# A Nanobody on the Helical Face of a DUF3788 Family Protein

The surface covered here is mostly helical. One part is greasy, built from the target's Leu21, Leu22, Pro24 and Leu25. Beside it runs a more polar strip with the target's Glu54, Gln57, Ser61 and Gln64. The target is a DUF3788 family protein from Blautia, and the sequence shown may be only one domain of it. The binder is a nanobody, a single antibody domain that reaches its target mainly through three loops, CDR1 to CDR3.

All structures and outcomes below are computer estimates based on predicted interfaces; none has been measured.

Target sequence: MQVYFITLVVIGRKEMREAELLIPLCSDYVQTVFKNTKVGNGQKWLMIEGRDREILQDVFSLLQLRIGK

Starting nanobody: EVQLVESGGGLVQPGGSLRLSCAASGRTSGIYKMGWFRQAPGKGRELVASINPRSGSTYYPDSVEGRFTISRDNAKRMVYLQMNSLRAEDTAVYYCAALWQDRGGYTSMYWGQGTQVTVSS

Computed backbone of the complex, before any changes:
Amino acid sequence: MQVYFITLVVIGRKEMREAELLIPLCSDYVQTVFKNTKVGNGQKWLMIEGRDREILQDVFSLLQLRIGK
Amino acid sequence: EVQLVESGGGLVQPGGSLRLSCAASGRTSGIYKMGWFRQAPGKGRELVASINPRSGSTYYPDSVEGRFTISRDNAKRMVYLQMNSLRAEDTAVYYCAALWQDRGGYTSMYWGQGTQVTVSS
């Protein structure tokens, strides 16, 4: 049985420009989540399932946009 | 640290071709994604090609698909962008980019200095 970790990644107005540069380098799954998530109050609330190592690397890169600021 | 150095830019007529190269050096074992971006005057940077280092899969936006090809030589730590059928709207500074990550998930995004591509009749 495969277990998924679910991470909520918030991309706000301050991070959006950097996220738009980072997302195209992410996996197809993460790009799709970004594309399909609507902006609410200038933010995207990305629900990302940690399915494999590549996706987790993408999650860490996106989380660091808020932390590294 | 990782250093990226682009080369191969220049002046070319519409319909012409150029091949860009990106040499990576330093702690390159942590690089897990690479791609090419471009920035036209007065505009933001946009992706024009990327490569998944594990699968070798590539991605291109519609504006360049069929004309641009990204490739990687892992042994040489090189990434290439072959640009064919160039158009005036392809004029931009082209940047190589890499995502680097350590075992703990600390992530850095590295950029080269850029190389100018000018397509002019």

Residues are numbered sequentially along each chain, not by an antibody scheme. In the starting model, the binder's Lys33 and Leu99 meet the greasy patch, while its Tyr32, Gln101, Tyr106 and Thr107 face the polar strip. Framework residues Phe37, Leu47 and Trp111 add greasy contacts. Each variant is compared with the template, the best design so far.

## 1. K33L

K33L replaces a CDR1 lysine with leucine, and the variant comes out far behind in the prediction. In the template, Lys33 does three jobs: it hydrogen-bonds to the backbone of the target's Leu25, lies against that residue, and forms a salt bridge with the target's Glu54. The variant's pose is too uncertain to read for contacts. A likely reason is that leucine, having no charge, cannot pair with Glu54. The template stays the starting design.

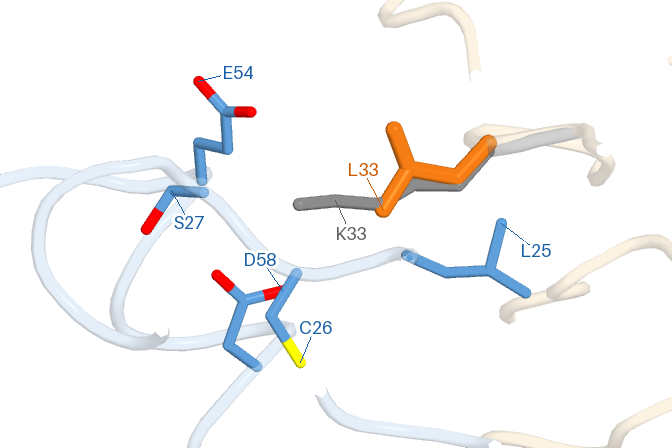
K33L laid onto the earlier design's pose, with the old side chain gray, the new one orange, and the target's Leu25, Cys26, Ser27, Glu54 and Asp58 blue. The close-ups each come from a single predicted structure, whose polar contacts are dashed; some don't hold up in repeat predictions, and the text doesn't count them.

## 2. Y32W, G105E

This variant pairs Y32W in CDR1 with G105E in CDR3, and it comes out behind in the prediction. Tyr32 rests against the target's Gln57, while Gly105 only grazes the target's Phe60 and Gln64. The new pose is unreliable, so neither replacement's contacts can be judged. Tryptophan is bulkier than tyrosine, and glutamate brings a negative charge close to an aromatic ring; either could hurt, and the pair cannot be separated. The template is unchanged.

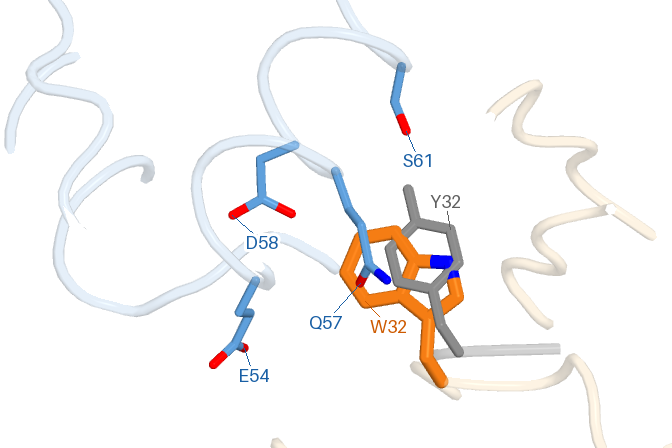
Y32W, with the target's Glu54, Gln57, Asp58 and Ser61.

## 3. Y106R

Y106R, in CDR3, comes out level with the template in the prediction. Tyr106 leans on the target's Gln64, whereas Arg106 makes only slight contact with it. The binder's Gln101 also loses its hydrogen bond to the backbone of the target's Gln57. Since the ranking hardly moves, the tyrosine's contact probably contributes little. A tie does not displace the template, so Tyr106 stays.

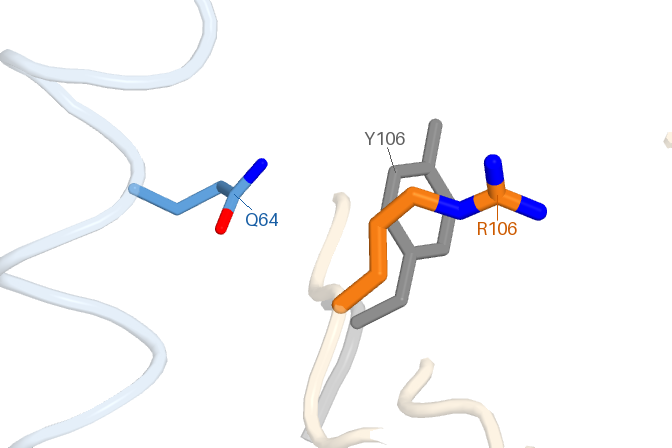
Y106R, with the target's Gln64.

## 4. Y59L

With Y59L, a CDR2 mutation, the variant comes out ahead in the prediction. Tyr59 has no lasting contact with the target, but Leu59 settles against the target's Asp28. Leucine is smaller than tyrosine, which may let it fit more closely here. Greasiness alone is a poor explanation, because Asp28 is charged. The template now carries Leu59.

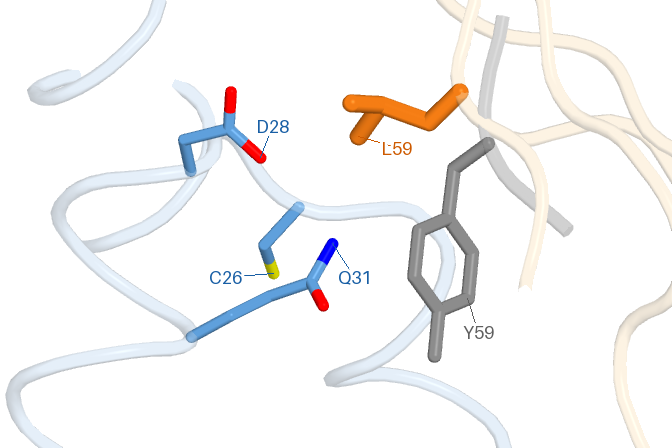
Y59L, with the target's Cys26, Asp28 and Gln31.

## 5. G105Y, Y106R

Two neighboring CDR3 residues change together, G105Y and Y106R, and the variant comes out ahead in the prediction. Gly105 has no side chain and makes only glancing contact. Tyr105 instead lies against the target's Leu56, Gln57 and Phe60, while Arg106 again has little hold on Gln64. Y106R alone was neutral on the earlier template, so the gain plausibly comes from G105Y, whose aromatic ring suits a site beside Phe60. G105Y is not tested alone, however. Both mutations enter the template.

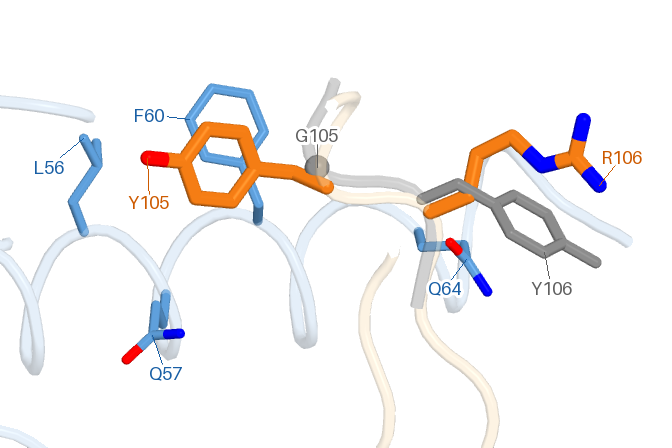
G105Y and Y106R, with the target's Leu56, Gln57, Phe60 and Gln64.

## 6. G35L, Y105R

This variant combines G35L in CDR1 with Y105R in CDR3 and comes out far behind in the prediction. Gly35 lightly touches the target's Leu25, and Tyr105 covers Leu56, Gln57 and Phe60. No trustworthy pose shows what replaces those contacts. Leucine adds bulk at a tight spot, and arginine swaps an aromatic ring for a charge, so either change may be harmful. The template keeps Gly35 and Tyr105.

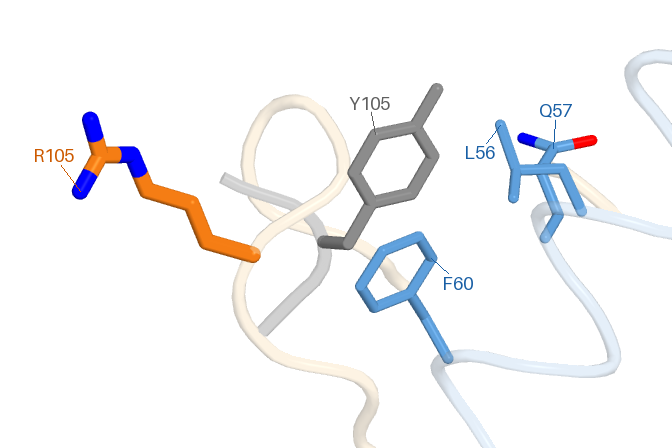
Y105R laid onto the earlier design's pose, with the target's Leu56, Gln57 and Phe60.

## 7. Y32L, N52K

Y32L in CDR1 and N52K in CDR2 together come out far behind in the prediction. The local contacts look respectable: Leu32 still rests against the target's Gln57, and Lys52 forms a salt bridge with the target's Glu54, which Asn52 only brushed. Elsewhere, the binder's Leu99 loses its contact with Leu25, and Gln101 loses its hydrogen bond to the backbone of Gln57. One possible reason is that Lys33 already pairs with Glu54, making a second lysine largely redundant. Neither mutation is kept.

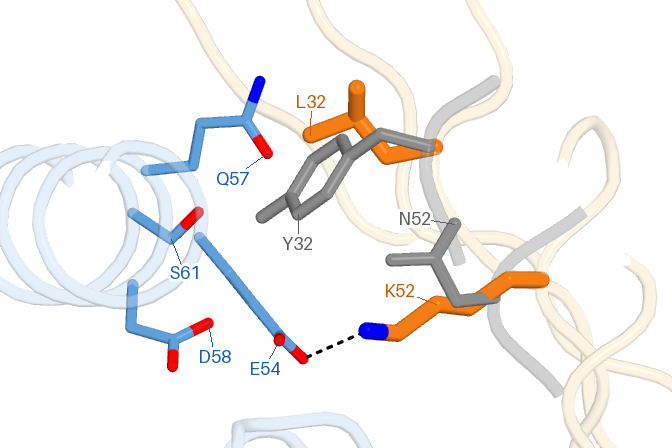
Y32L and N52K, with the target's Glu54, Gln57, Asp58 and Ser61.

## 8. Q101G, R106Y

Here Q101G joins R106Y, which restores the original tyrosine; both are in CDR3. The variant comes out far behind in the prediction. Gln101 hydrogen-bonds to both the side chain and the backbone of the target's Gln57 and lies against it, but Gly101 has no lasting contact. Residue 106 grazes Gln64 either way. Because the tyrosine–arginine exchange was neutral earlier, the loss of Gln101's polar side chain is the likelier cause, though the pair is not separated here. Gln101 and Arg106 remain in the template.

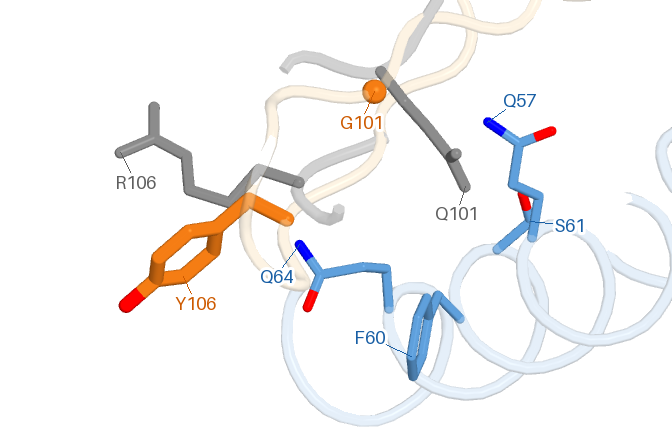
Q101G and R106Y, with the target's Gln57, Phe60, Ser61 and Gln64.

## 9. L99E, T107Y

L99E and T107Y, both in CDR3, come out far behind in the prediction. Leu99 sits against the target's Leu22 and Leu25; Glu99 keeps Leu22, loses Leu25 and gains a hydrogen bond to Ser61. Tyr107 reaches Leu22, Gln64 and Leu65, but the backbone hydrogen bond from residue 107 to Gln64 disappears. New contacts clearly do not guarantee a better ranking. Placing a negative charge against a greasy patch is a plausible cost, although T107Y may share the blame. The template is unchanged.

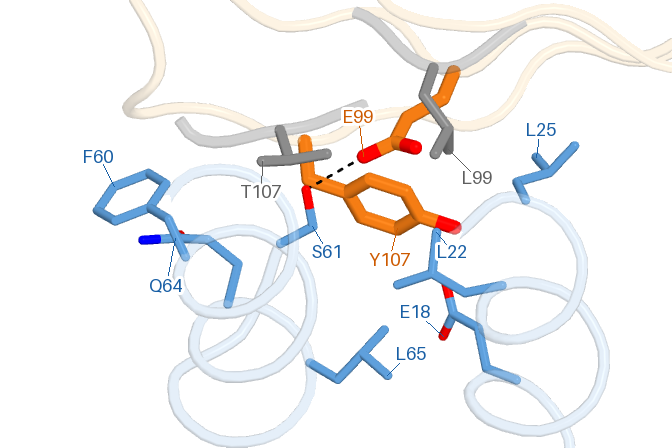
L99E and T107Y, with the target's Glu18, Leu22, Leu25, Phe60, Ser61, Gln64 and Leu65.

## 10. T107M, S108G

The next pair, T107M and S108G in CDR3, comes out far behind in the prediction. Met107 touches more of the target than Thr107 does, reaching Gln57, Phe60, Ser61 and Gln64, but the backbone hydrogen bond to Gln64 is gone. Residue 108 has no lasting contact before or after. Gln101 also loses its hydrogen bond to the backbone of Gln57. Exchanging a polar side chain for a greasy one may suit this polar strip poorly, but the contacts do not settle the matter. Thr107 and Ser108 stay.

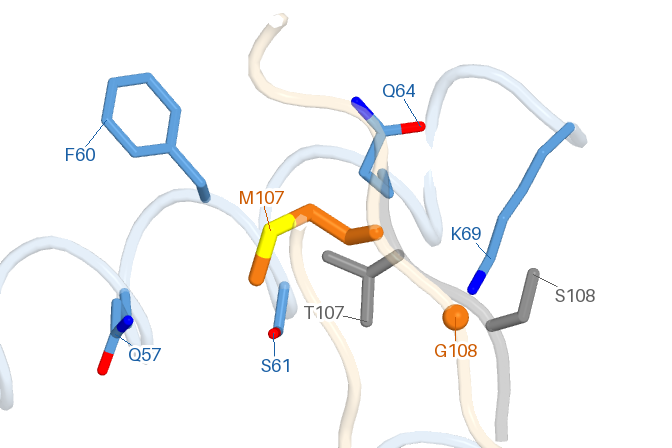
T107M and S108G, with the target's Gln57, Phe60, Ser61, Gln64 and Lys69.

## 11. K33L, L99T

K33L returns, now beside L99T in CDR3, and the variant comes out far behind in the prediction. Lys33 still holds Leu25 and Glu54 in the template, and Leu99 still covers Leu22 and Leu25. The new pose is too doubtful to interpret. K33L alone gave a similarly large loss on the starting design, so losing the charge could account for much of this one. The share due to L99T is unknown. The template keeps both original residues.

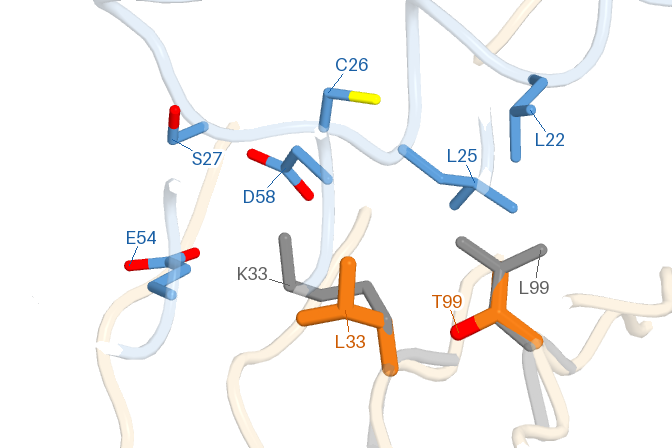
K33L and L99T laid onto the earlier design's pose, with the target's Leu22, Leu25, Cys26, Ser27, Glu54 and Asp58.

## 12. P53I

P53I, in CDR2, comes out even with the template in the prediction. Neither Pro53 nor Ile53 makes lasting contact with the target, which fits the flat result. Lys33 shifts in the model, leaving Leu25's side chain and gaining a salt bridge with the target's Asp58, yet the ranking barely responds. Pro53 stays in the template.

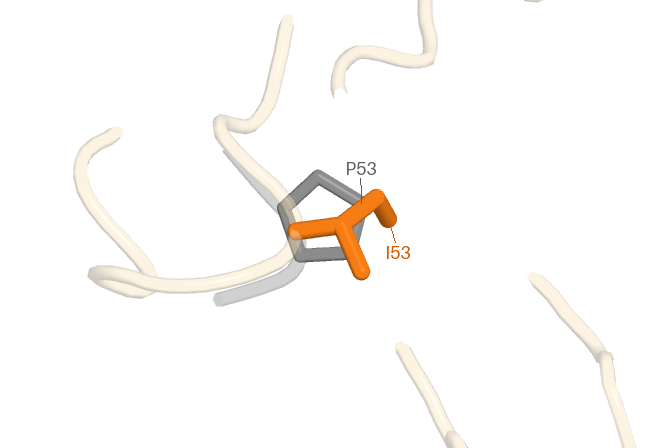
P53I, with no target residue close enough to be drawn.

## 13. S55T, W100R

S55T in CDR2 and W100R in CDR3 together come out ahead in the prediction. None of the four side chains involved, old or new, has lasting contact with the target. The changes appear elsewhere: the binder's Tyr32 and Gln101 gain hydrogen bonds to the target's Ser61, and its Arg54 lies against the target's Arg53. Tyr105, meanwhile, loses Gln57. The contacts do not show how the mutations produce this, or which one matters. Both join the template.

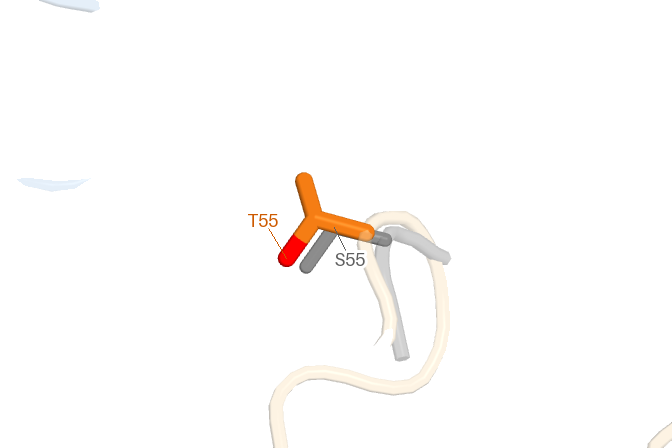
S55T, with no target residue close enough to be drawn.

## 14. P53I

P53I is tried again on the updated template, and once more the variant comes out about equal in the prediction. Residue 53 still stands clear of the target. The model drops hydrogen bonds to Ser61 from Tyr32, Gln101 and Thr107, while Phe37 gains contact with Pro24. That the ranking holds suggests those Ser61 bonds are not decisive. Pro53 is retained.

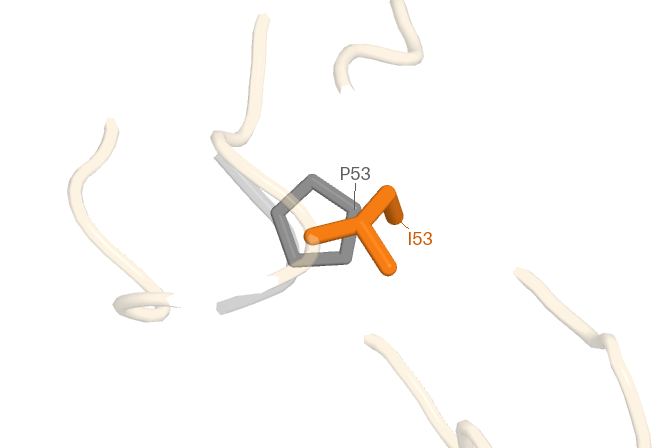
P53I on the updated template, with no target residue close enough to be drawn.

## 15. S50G

S50G removes a small CDR2 side chain, and the variant comes out far behind in the prediction. Ser50 lightly touches the target's Pro24 and Leu25; Gly50 touches only Leu25. Larger losses appear nearby, as Lys33 leaves Leu25's side chain and Leu59 leaves Asp28. Even a small side chain may help fill this spot, though its direct contact seems too slight to explain so large a drop. Ser50 stays.

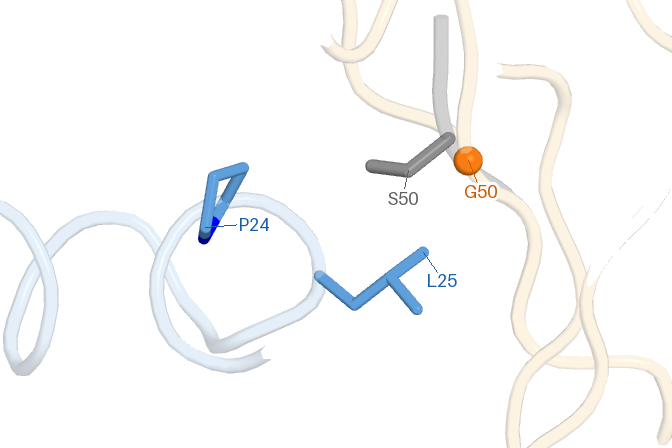
S50G, with the target's Pro24 and Leu25.

## 16. L59W, A97F

L59W in CDR2 and A97F in CDR3 together come out far behind in the prediction. Leu59 rests against the target's Asp28, and Ala97 just reaches Leu25. The variant's pose is not dependable enough to show new contacts. Both mutations add a large aromatic ring, so crowding is a reasonable suspicion, but the two effects cannot be divided. Leu59 and Ala97 remain.

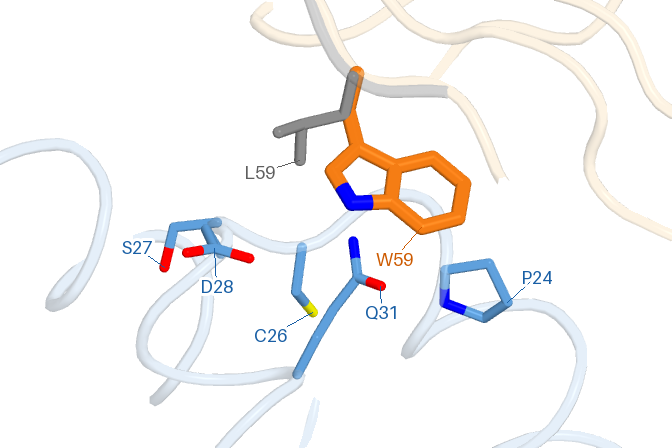
L59W laid onto the earlier design's pose, with the target's Pro24, Cys26, Ser27, Asp28 and Gln31.

## The final design

The best design overall is the variant from section 13, which carries S55T, Y59L, W100R, G105Y and Y106R. It comes out far ahead of the starting nanobody in the prediction, with a confidently modelled interface.

Final nanobody: EVQLVESGGGLVQPGGSLRLSCAASGRTSGIYKMGWFRQAPGKGRELVASINPRTGSTLYPDSVEGRFTISRDNAKRMVYLQMNSLRAEDTAVYYCAALRQDRGYRTSMYWGQGTQVTVSS

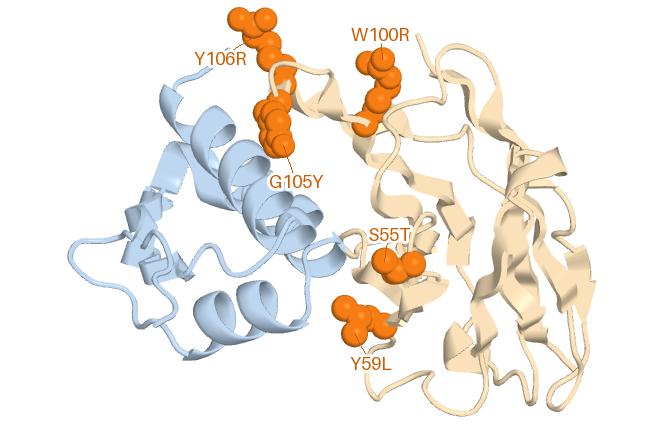
The whole final complex, with the target pale blue, the binder pale orange, and the side chains that differ from the start shown as orange spheres.

## What this target wants from a binder

The predictions favor a positive charge at position 33, where lysine reaches both the target's Leu25 and Glu54; leucine fails there alone and in a pair. They also favor a greasy residue at 99 against Leu22 and Leu25, and a polar one at 101 for Gln57, although every test of those two positions came with a second mutation. Leucine at 59 is supported by a clean single change, and serine at 50 by the large loss when it is removed.

Tyrosine at 105 probably suits the neighborhood of Phe60, while the variants with a charged residue there fall behind, always with a partner mutation. Tyrosine at 32 and threonine at 107 are also best left alone, with the same caution. Positions 53 and 106 tolerate change. The helpful pair at 55 and 100 remains unexplained, and the framework contacts from Phe37, Leu47 and Trp111 are untested.

What to avoid is losing the charge at 33 and, more tentatively, putting charge against the leucine patch or extra bulk at 35, 59 and 97. Counting contacts is not enough: several variants gain them and still rank far lower.